Mutating a minibinder against a Streptomyces DUF6415 protein

The target is a DUF6415 family natural product biosynthesis protein from Streptomyces.

Target sequence: MDSDETQIEQLLGQALAPYSDRPDAEGVARLTADLVASGQALYARLSAIPPGRRTERGRAALAEWSYFVDAGPTGRGDHASWNHARTLARILRNMLTTVGQRPSACGNCLTS

Starting binder: MSSEEKEVKFIAKDVKDILELKGEEKKRAKDYAIRVIRYIIRDEPLSPESIQILTNLIKLLEQ

In silico complex, binder last:
């Protein structure tokens, strides 16, 4: 198992825990920073995939990540920050799924 | 209150706060919130009640 994928899965477990397991404000900020760091790395990996090998799911996840990483939380208080972290985690999960997809969906593999 | 119900409740609170904003900040916050809600509806197994509440929040934001 890729150690980067293991780290991402641990972050997902923290961010997508039951809603009431929200960390304190500093914990949410740290989790958000870790999600952003992991997501930027994964975004770069997905962006390096030639366009003909990208899935629609992957292209959509890249677009949503780009939006949310720059938008930041727009509500006030600890719950807004928690909601933002959870949204980043959902997008990160989708990007991770896309990295695991078979790259042979392009070229001579157009039959499927 | 279930985890799902708590998350929906605090999204609703955020929507109320957004509606009190003005100008460009409000426009950006509305767009952000609509995207958050759509992502949850599409990616999470939600009760019909939660889907209805979230859908109504989108309608409110789009006014």

Every verdict on binding here is computed from a predicted structure, and nothing is measured.

Q: The starting binder is our first reference, the design to beat. Its Leu21 has no lasting contact, Asp31 hydrogen-bonds to target Tyr67, and Tyr32 lies against target Phe68, Ala71, Gly72 and Thr74 while hydrogen-bonding to Tyr67 and His84. What does L21E+D31V+Y32N do?

A: Predicted affinity decreases. Glu21 stays out of contact, Val31 only grazes target Tyr67, and Asn32 engages Tyr67 alone. Losing the ring's broad contact together with the aspartate's hydrogen bond may be the cost, but neither change is isolated.

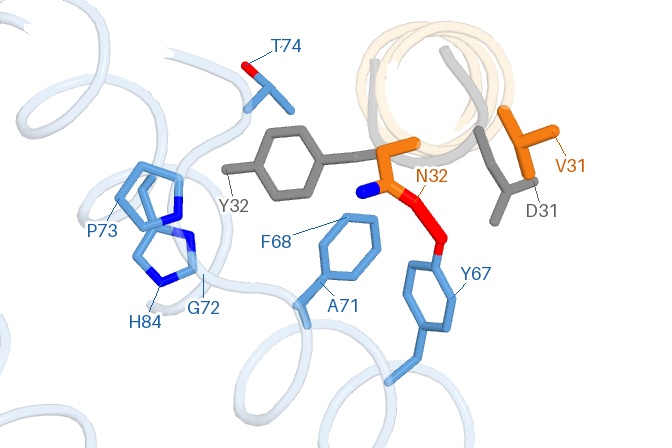
Y32N+D31V beside target Tyr67, Phe68 and His84, with old side chains gray, new ones orange and target residues blue. Each close-up shows one of several predicted models, with close polar atoms joined by dashes; the text counts only contacts that most of the models share.

Q: Binder Glu7 rests on target Tyr19 and forms salt bridges with Arg86 and Arg90. Binder Phe10 touches target Tyr19 and His79, and binder Asp43 hydrogen-bonds to target Asn94. How does E7Y+F10P+D43Y fare?

A: Predicted affinity is about the same, so the reference stays. The salt bridges and the Asn94 bond go, but the binder shifts: Tyr7 leans on target Arg90, and new backbone hydrogen bonds join Pro10 to target Asn83 and binder Lys6 to target Arg86 and Arg90. These may offset the losses.

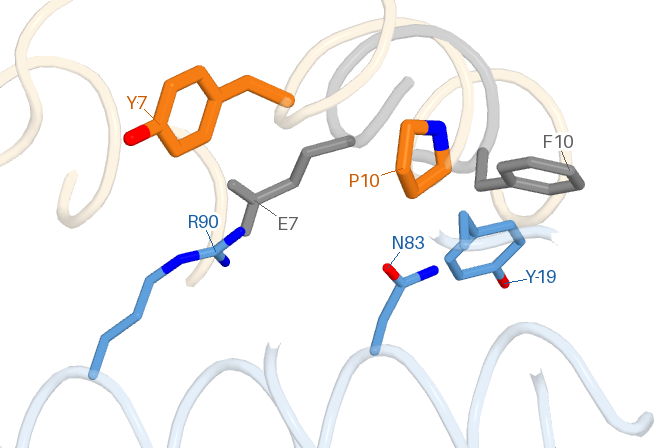
F10P+E7Y near target Tyr19, Asn83 and Arg90, with the old binder laid onto the new pose.

Q: Binder Asp17 has no regular partner, while Val36, on the second helix, touches target Phe68. What about D17E+V36M?

A: This design is expected to be a stronger binder and becomes the reference. Met36 keeps target Phe68 and also reaches Thr87, whereas Glu17 merely brushes target Arg76. The longer, flexible methionine probably fills space that valine leaves open, though either mutation could contribute.

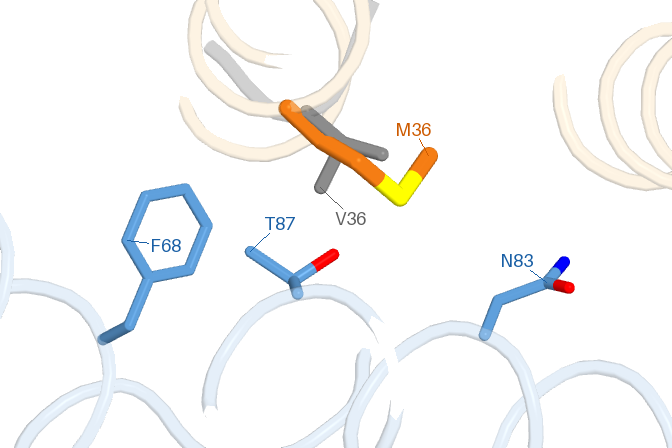
V36M with target Phe68, Asn83 and Thr87.

Q: Binder Lys6 lies along target Tyr19 and Ser20, and binder Ile40 against target Arg90. What follows from K6Y+I40E?

A: The result is a far poorer predicted binder. Glu40 gains a salt bridge to target Arg90, but Tyr6 hardly meets target Tyr19. Binder Ser3 also slips off target Pro18, and binder Arg35 loses a salt bridge to target Glu64. The new charge pair apparently cannot make up for a loosened fit elsewhere.

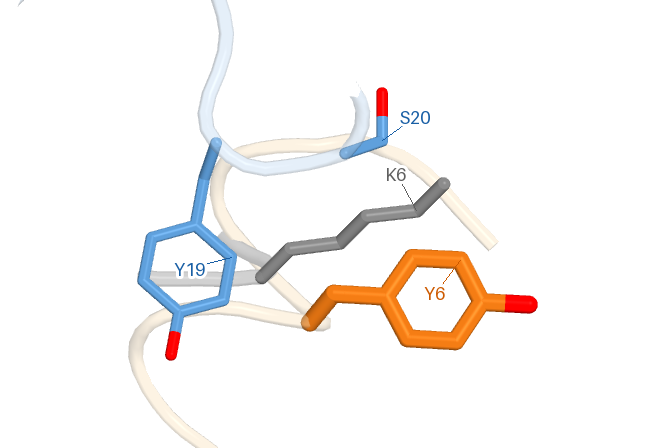
K6Y beside target Tyr19 and Ser20.

Q: The ring of binder Phe10 meets target Tyr19 and His79, and binder Ile40 still touches target Arg90. What happens with F10G+I40L?

A: Predicted affinity increases, and both mutations are carried forward. Gly10 makes only faint contact, Leu40 keeps target Arg90, and binder Asp14 now settles against target His79. Glycine usually destabilizes a helix, yet removing the ring may let this one seat better. The leucine's share is unknown.

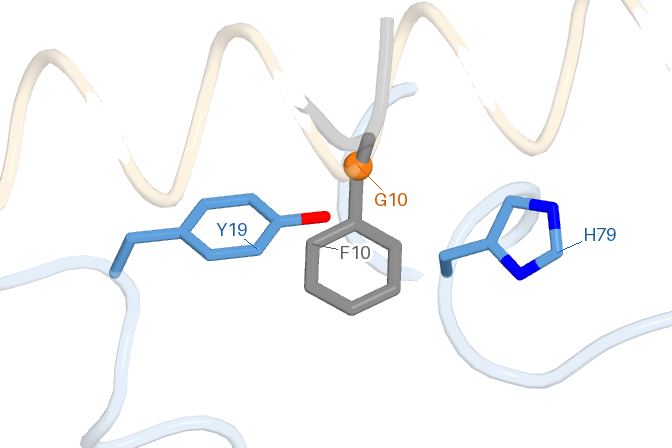
F10G next to target Tyr19 and His79.

Q: On the binder's first helix, Lys6 touches target Tyr19, Gly10 skims target Tyr19, His79 and Asn83, and Ile11 just reaches that asparagine. Where does K6W+G10H+I11H lead?

A: The design is predicted to bind more weakly. Trp6 and His10 lie on target Tyr19, His10 hydrogen-bonds to target His79, and His11 meets target Asn83. However, binder Asp14, Ala29 and Leu40 lose their packing on target His79, Thr74 and Arg90, respectively. The added rings may prop the surfaces apart.

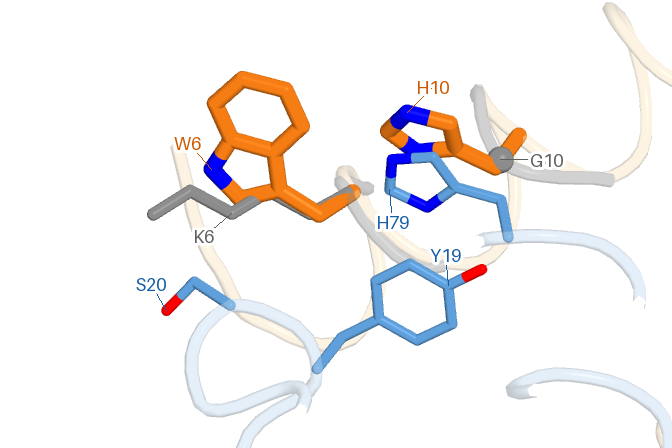
G10H+K6W with target Tyr19, Ser20 and His79.

Q: Binder Glu7 pairs with target Arg86 and Arg90, and binder Gly10 scarcely touches anything. What do you expect of E7F+G10I?

A: Predicted affinity decreases sharply. Both new side chains contact target Tyr19, and Ile10 also meets target His79, but the salt bridges vanish and binder Ser3 and Lys6 lose their hold on the target's Pro18–Tyr19 loop. Lost charge pairing and crowding at position 10 probably combine.

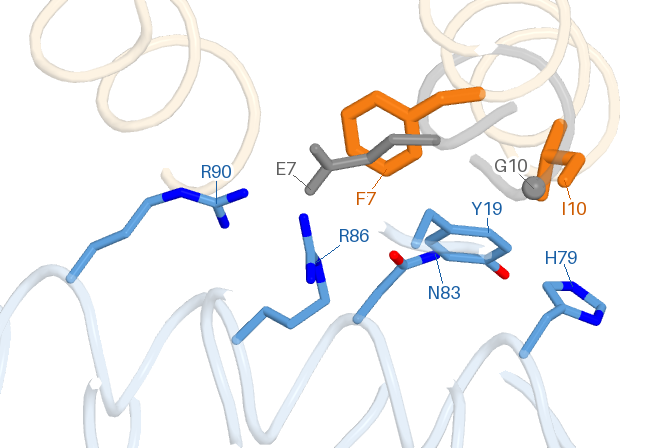
E7F+G10I among target Tyr19, His79, Arg86 and Arg90.

Q: Besides Glu7 with its salt bridges, the reference has Asp31 grazing target Tyr67 and Asp43 bonded to target Asn94. How does E7V+D31V+D43H compare?

A: It is a poorer predicted binder. Val7 keeps target Tyr19 but cannot pair with the arginines, His43 gives up the Asn94 bond, and Val31 remains marginal. Binder Ser3 again leaves the target loop. The missing polar contacts are a plausible cause, with no single mutation isolated.

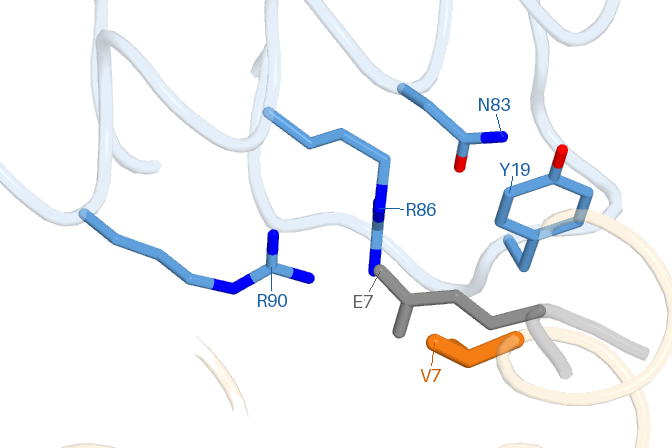
E7V facing target Tyr19, Arg86 and Arg90.

Q: Binder Lys13 touches target His79, and binder Ala29 touches target Thr74. Binder Tyr39 lies against target Glu64, Arg90 and Ile91 and hydrogen-bonds to Asn94. What comes of K13H+A29G+Y39I?

A: The design is predicted to bind more tightly and becomes the reference. His13 keeps target His79, while Gly29 nearly lets go of target Thr74. Ile39 drops the hydrogen bond but retains the tyrosine's other partners and adds target Phe68. A compact hydrophobic side chain may suit this patch better, although the gain belongs to the mutations as a set.

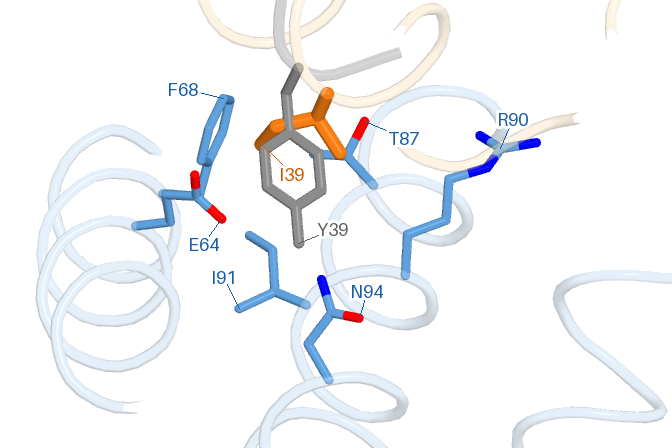
Y39I amid target Glu64, Phe68, Arg90, Ile91 and Asn94.

Q: Binder Glu7 still bridges to target Arg86 and Arg90, and binder Tyr32 covers target Phe68, Ala71 and Thr74 and bonds to His84. What is the effect of E7R+Y32E?

A: This is expected to be a much weaker binder. Arg7 puts positive charge beside the target's arginines, likely turning attraction into repulsion. Glu32 touches target Tyr67, Ala71 and Thr74 but loses Phe68 and His84, which may add to the cost.

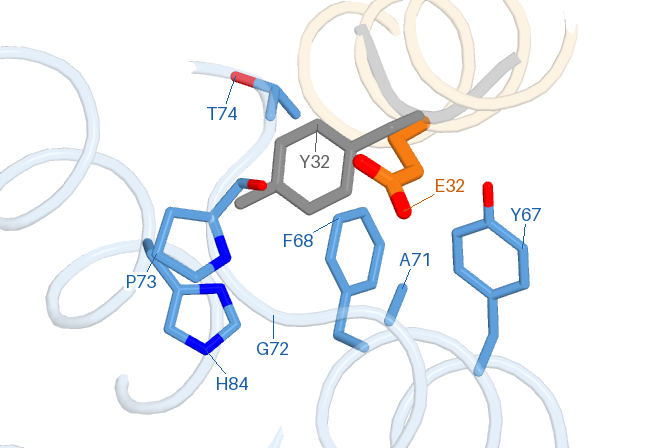
Y32E near target Tyr67, Phe68, Ala71, Thr74 and His84.

Q: One helical turn from binder Tyr32 and its bond to target His84, binder Met36 rests on target Phe68, Asn83 and Thr87. What does Y32N+M36R bring?

A: Predicted affinity hardly moves, and the reference stands. Arg36 keeps the methionine's partners, presumably through its long aliphatic stem. Asn32 loses target His84 but touches Tyr67, Phe68 and Thr74 and bonds to the backbone of Gly72. That is a fuller fit than in the first step, which may explain the tolerance.

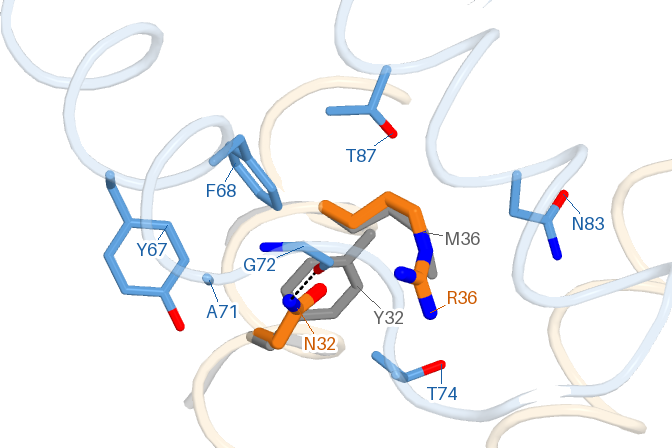
Y32N+M36R with target Tyr67, Phe68, Gly72, Asn83 and Thr87.

Q: Binder Gly10 sits lightly by target Tyr19, His79 and Asn83, and binder Gly29 by target Thr74. How does G10L+G29Q turn out?

A: Predicted affinity decreases. Leu10 gains contact with target Tyr19 and Gln29 with target Thr74, yet binder Asp14 no longer rests on target Ala80. As with histidine and isoleucine, bulk at position 10 may hinder seating of the helix, though none of these mutations comes alone.

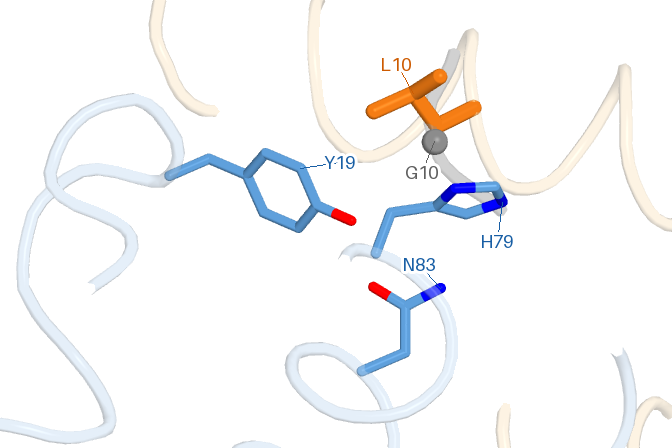
G10L beside target Tyr19, His79 and Asn83.

Q: Binder Ser3 touches target Pro18 and hydrogen-bonds to the backbone of Tyr19, while binder Tyr32 spans target Phe68, Ala71, Thr74 and His84. What about S3T+Y32I?

A: It is an equally good predicted binder, or nearly so, and is not kept. Thr3, which also has a hydroxyl, preserves the serine's contacts. Ile32 meets target Tyr67, Ala71 and Thr74, and binder Arg28 gains bonds to the backbone of target Ala71 and Pro73, perhaps compensating for the ring.

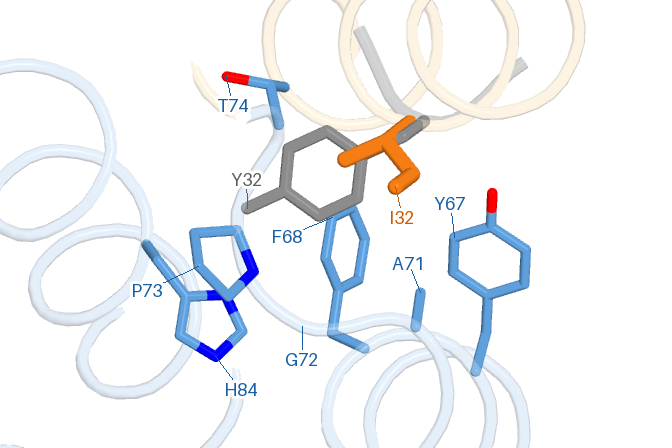
Y32I against target Tyr67, Ala71, Pro73 and Thr74.

Q: Binder Asp14 nestles against target His79 and Ala80, bonding to the Ala80 backbone and to Asn83. Binder Ser3 holds target Pro18 and Tyr19, and binder Lys30 has no stable contact. What does S3A+D14E+K30Q change?

A: Predicted binding stays level, and the reference holds. Ala3 keeps target Pro18 without the hydrogen bond, and Gln30 remains unengaged. Glu14 stays on target Ala80 and bonds to Thr74 and Asn83, while the backbone of binder Gly10 gains a bond to target Asn83. The exchanges seem to balance.

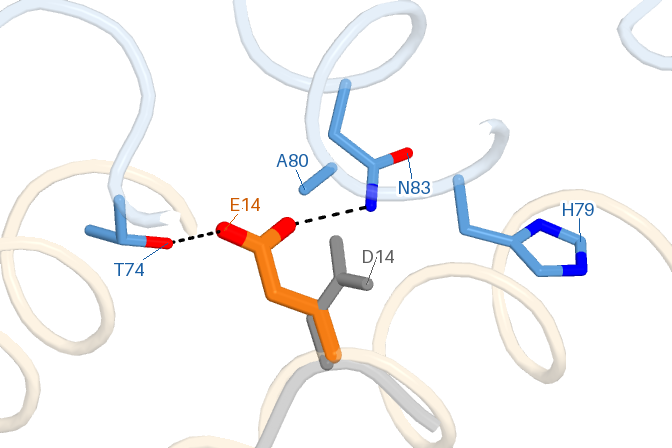
D14E with target Thr74, His79, Ala80 and Asn83.

Q: Binder Asp14 hydrogen-bonds to target Ala80 and Asn83, and binder Tyr32 to target His84. How does D14M+Y32Q do?

A: It is predicted to bind about as tightly, and is set aside. Those bonds go, but Met14 lies on target Ala80 and Asn83, and binder Ile11 joins it at the asparagine. Gln32 touches target Tyr67 and Phe68 and bonds to the Gly72 backbone. Packing appears able to replace polar contacts at position 14.

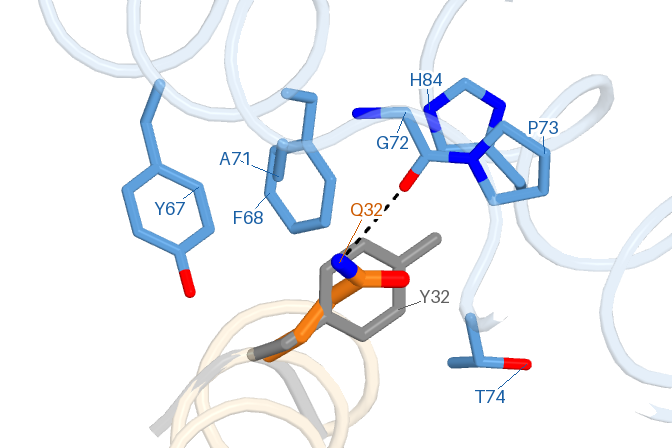
Y32Q near target Tyr67, Phe68, Gly72 and His84.

Q: Take the same binder residues, Asp14 by target His79, Ala80 and Asn83, and Tyr32 by target Phe68 and His84. What would D14L+Y32V give?

A: Predicted affinity is essentially unchanged, as is the reference. Leu14 touches target Ala80, binder Ile11 again meets target Asn83, and Val32 contacts target Tyr67, Phe68 and Thr74. The backbone bond from position 32 to target Tyr67 survives and needs no particular side chain, which may partly explain the tolerance.

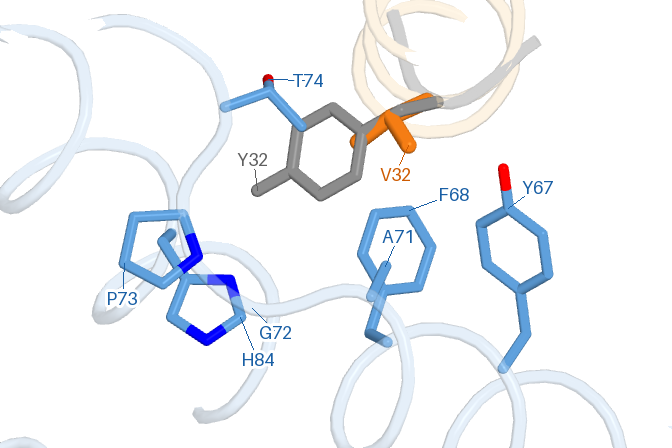
Y32V beside target Tyr67, Phe68 and Thr74.

Q: Binder Ser3 holds target Pro18 and Tyr19, binder Leu21 has no settled contact, and binder Arg35 lies across target Tyr67 and Phe68. What is your guess for S3G+L21M+R35L?

A: The design is expected to be a comparable binder and does not replace the reference. Gly3 only brushes target Tyr19, Met21 skims target Thr74, and binder Asp31 loses its bond to target Tyr67. Leu35 keeps the arginine's aromatic partners, suggesting that nonpolar surface matters more than charge there. The contacts do not explain why the losses cost so little.

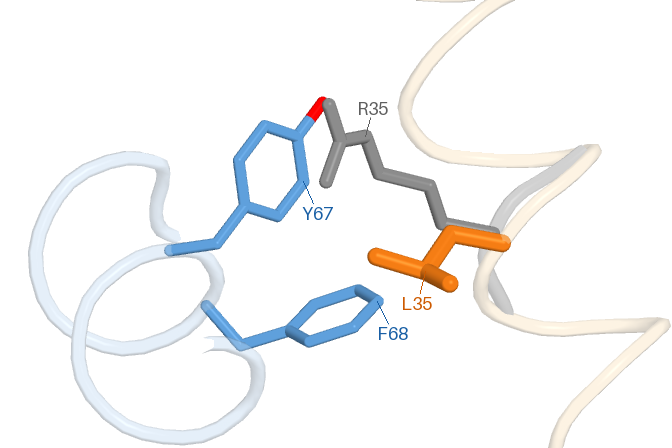
R35L against target Tyr67 and Phe68.

The best design overall comes from the ninth step and carries F10G+K13H+D17E+A29G+V36M+Y39I+I40L. It is a far better predicted binder than the start, and its interface is modelled with confidence.

Final binder: MSSEEKEVKGIAHDVKEILELKGEEKKRGKDYAIRMIRILIRDEPLSPESIQILTNLIKLLEQ

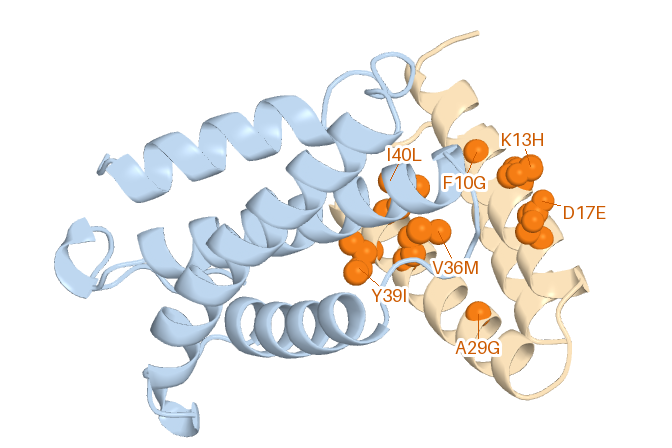
The final complex, with the target pale blue, the binder pale orange and side chains that differ from the start as orange spheres.

On the binder's first helix, the predictions favor glutamate at position 7, facing target Arg86 and Arg90, with Lys6 along target Tyr19 and glycine at position 10. On the second helix, they favor a long side chain such as Met36 reaching target Phe68 and Thr87, and a compact hydrophobic one such as Ile39 against target Phe68 and Ile91. Polar contacts complete the modelled interface: binder Arg42 with target Glu64, binder Asp43 with target Asn94, and binder Glu44 with target Arg90 and Arg93.

Binder positions 3, 14, 32 and 35 touch the target but accept both polar and nonpolar replacements. The predictions disfavor positive charge at position 7, and usually a neutral residue there too, as well as aromatic rings at 6, renewed bulk at 10, and glutamate at 32 or 40. Since every step changes several residues, each of these preferences is inferred from combinations.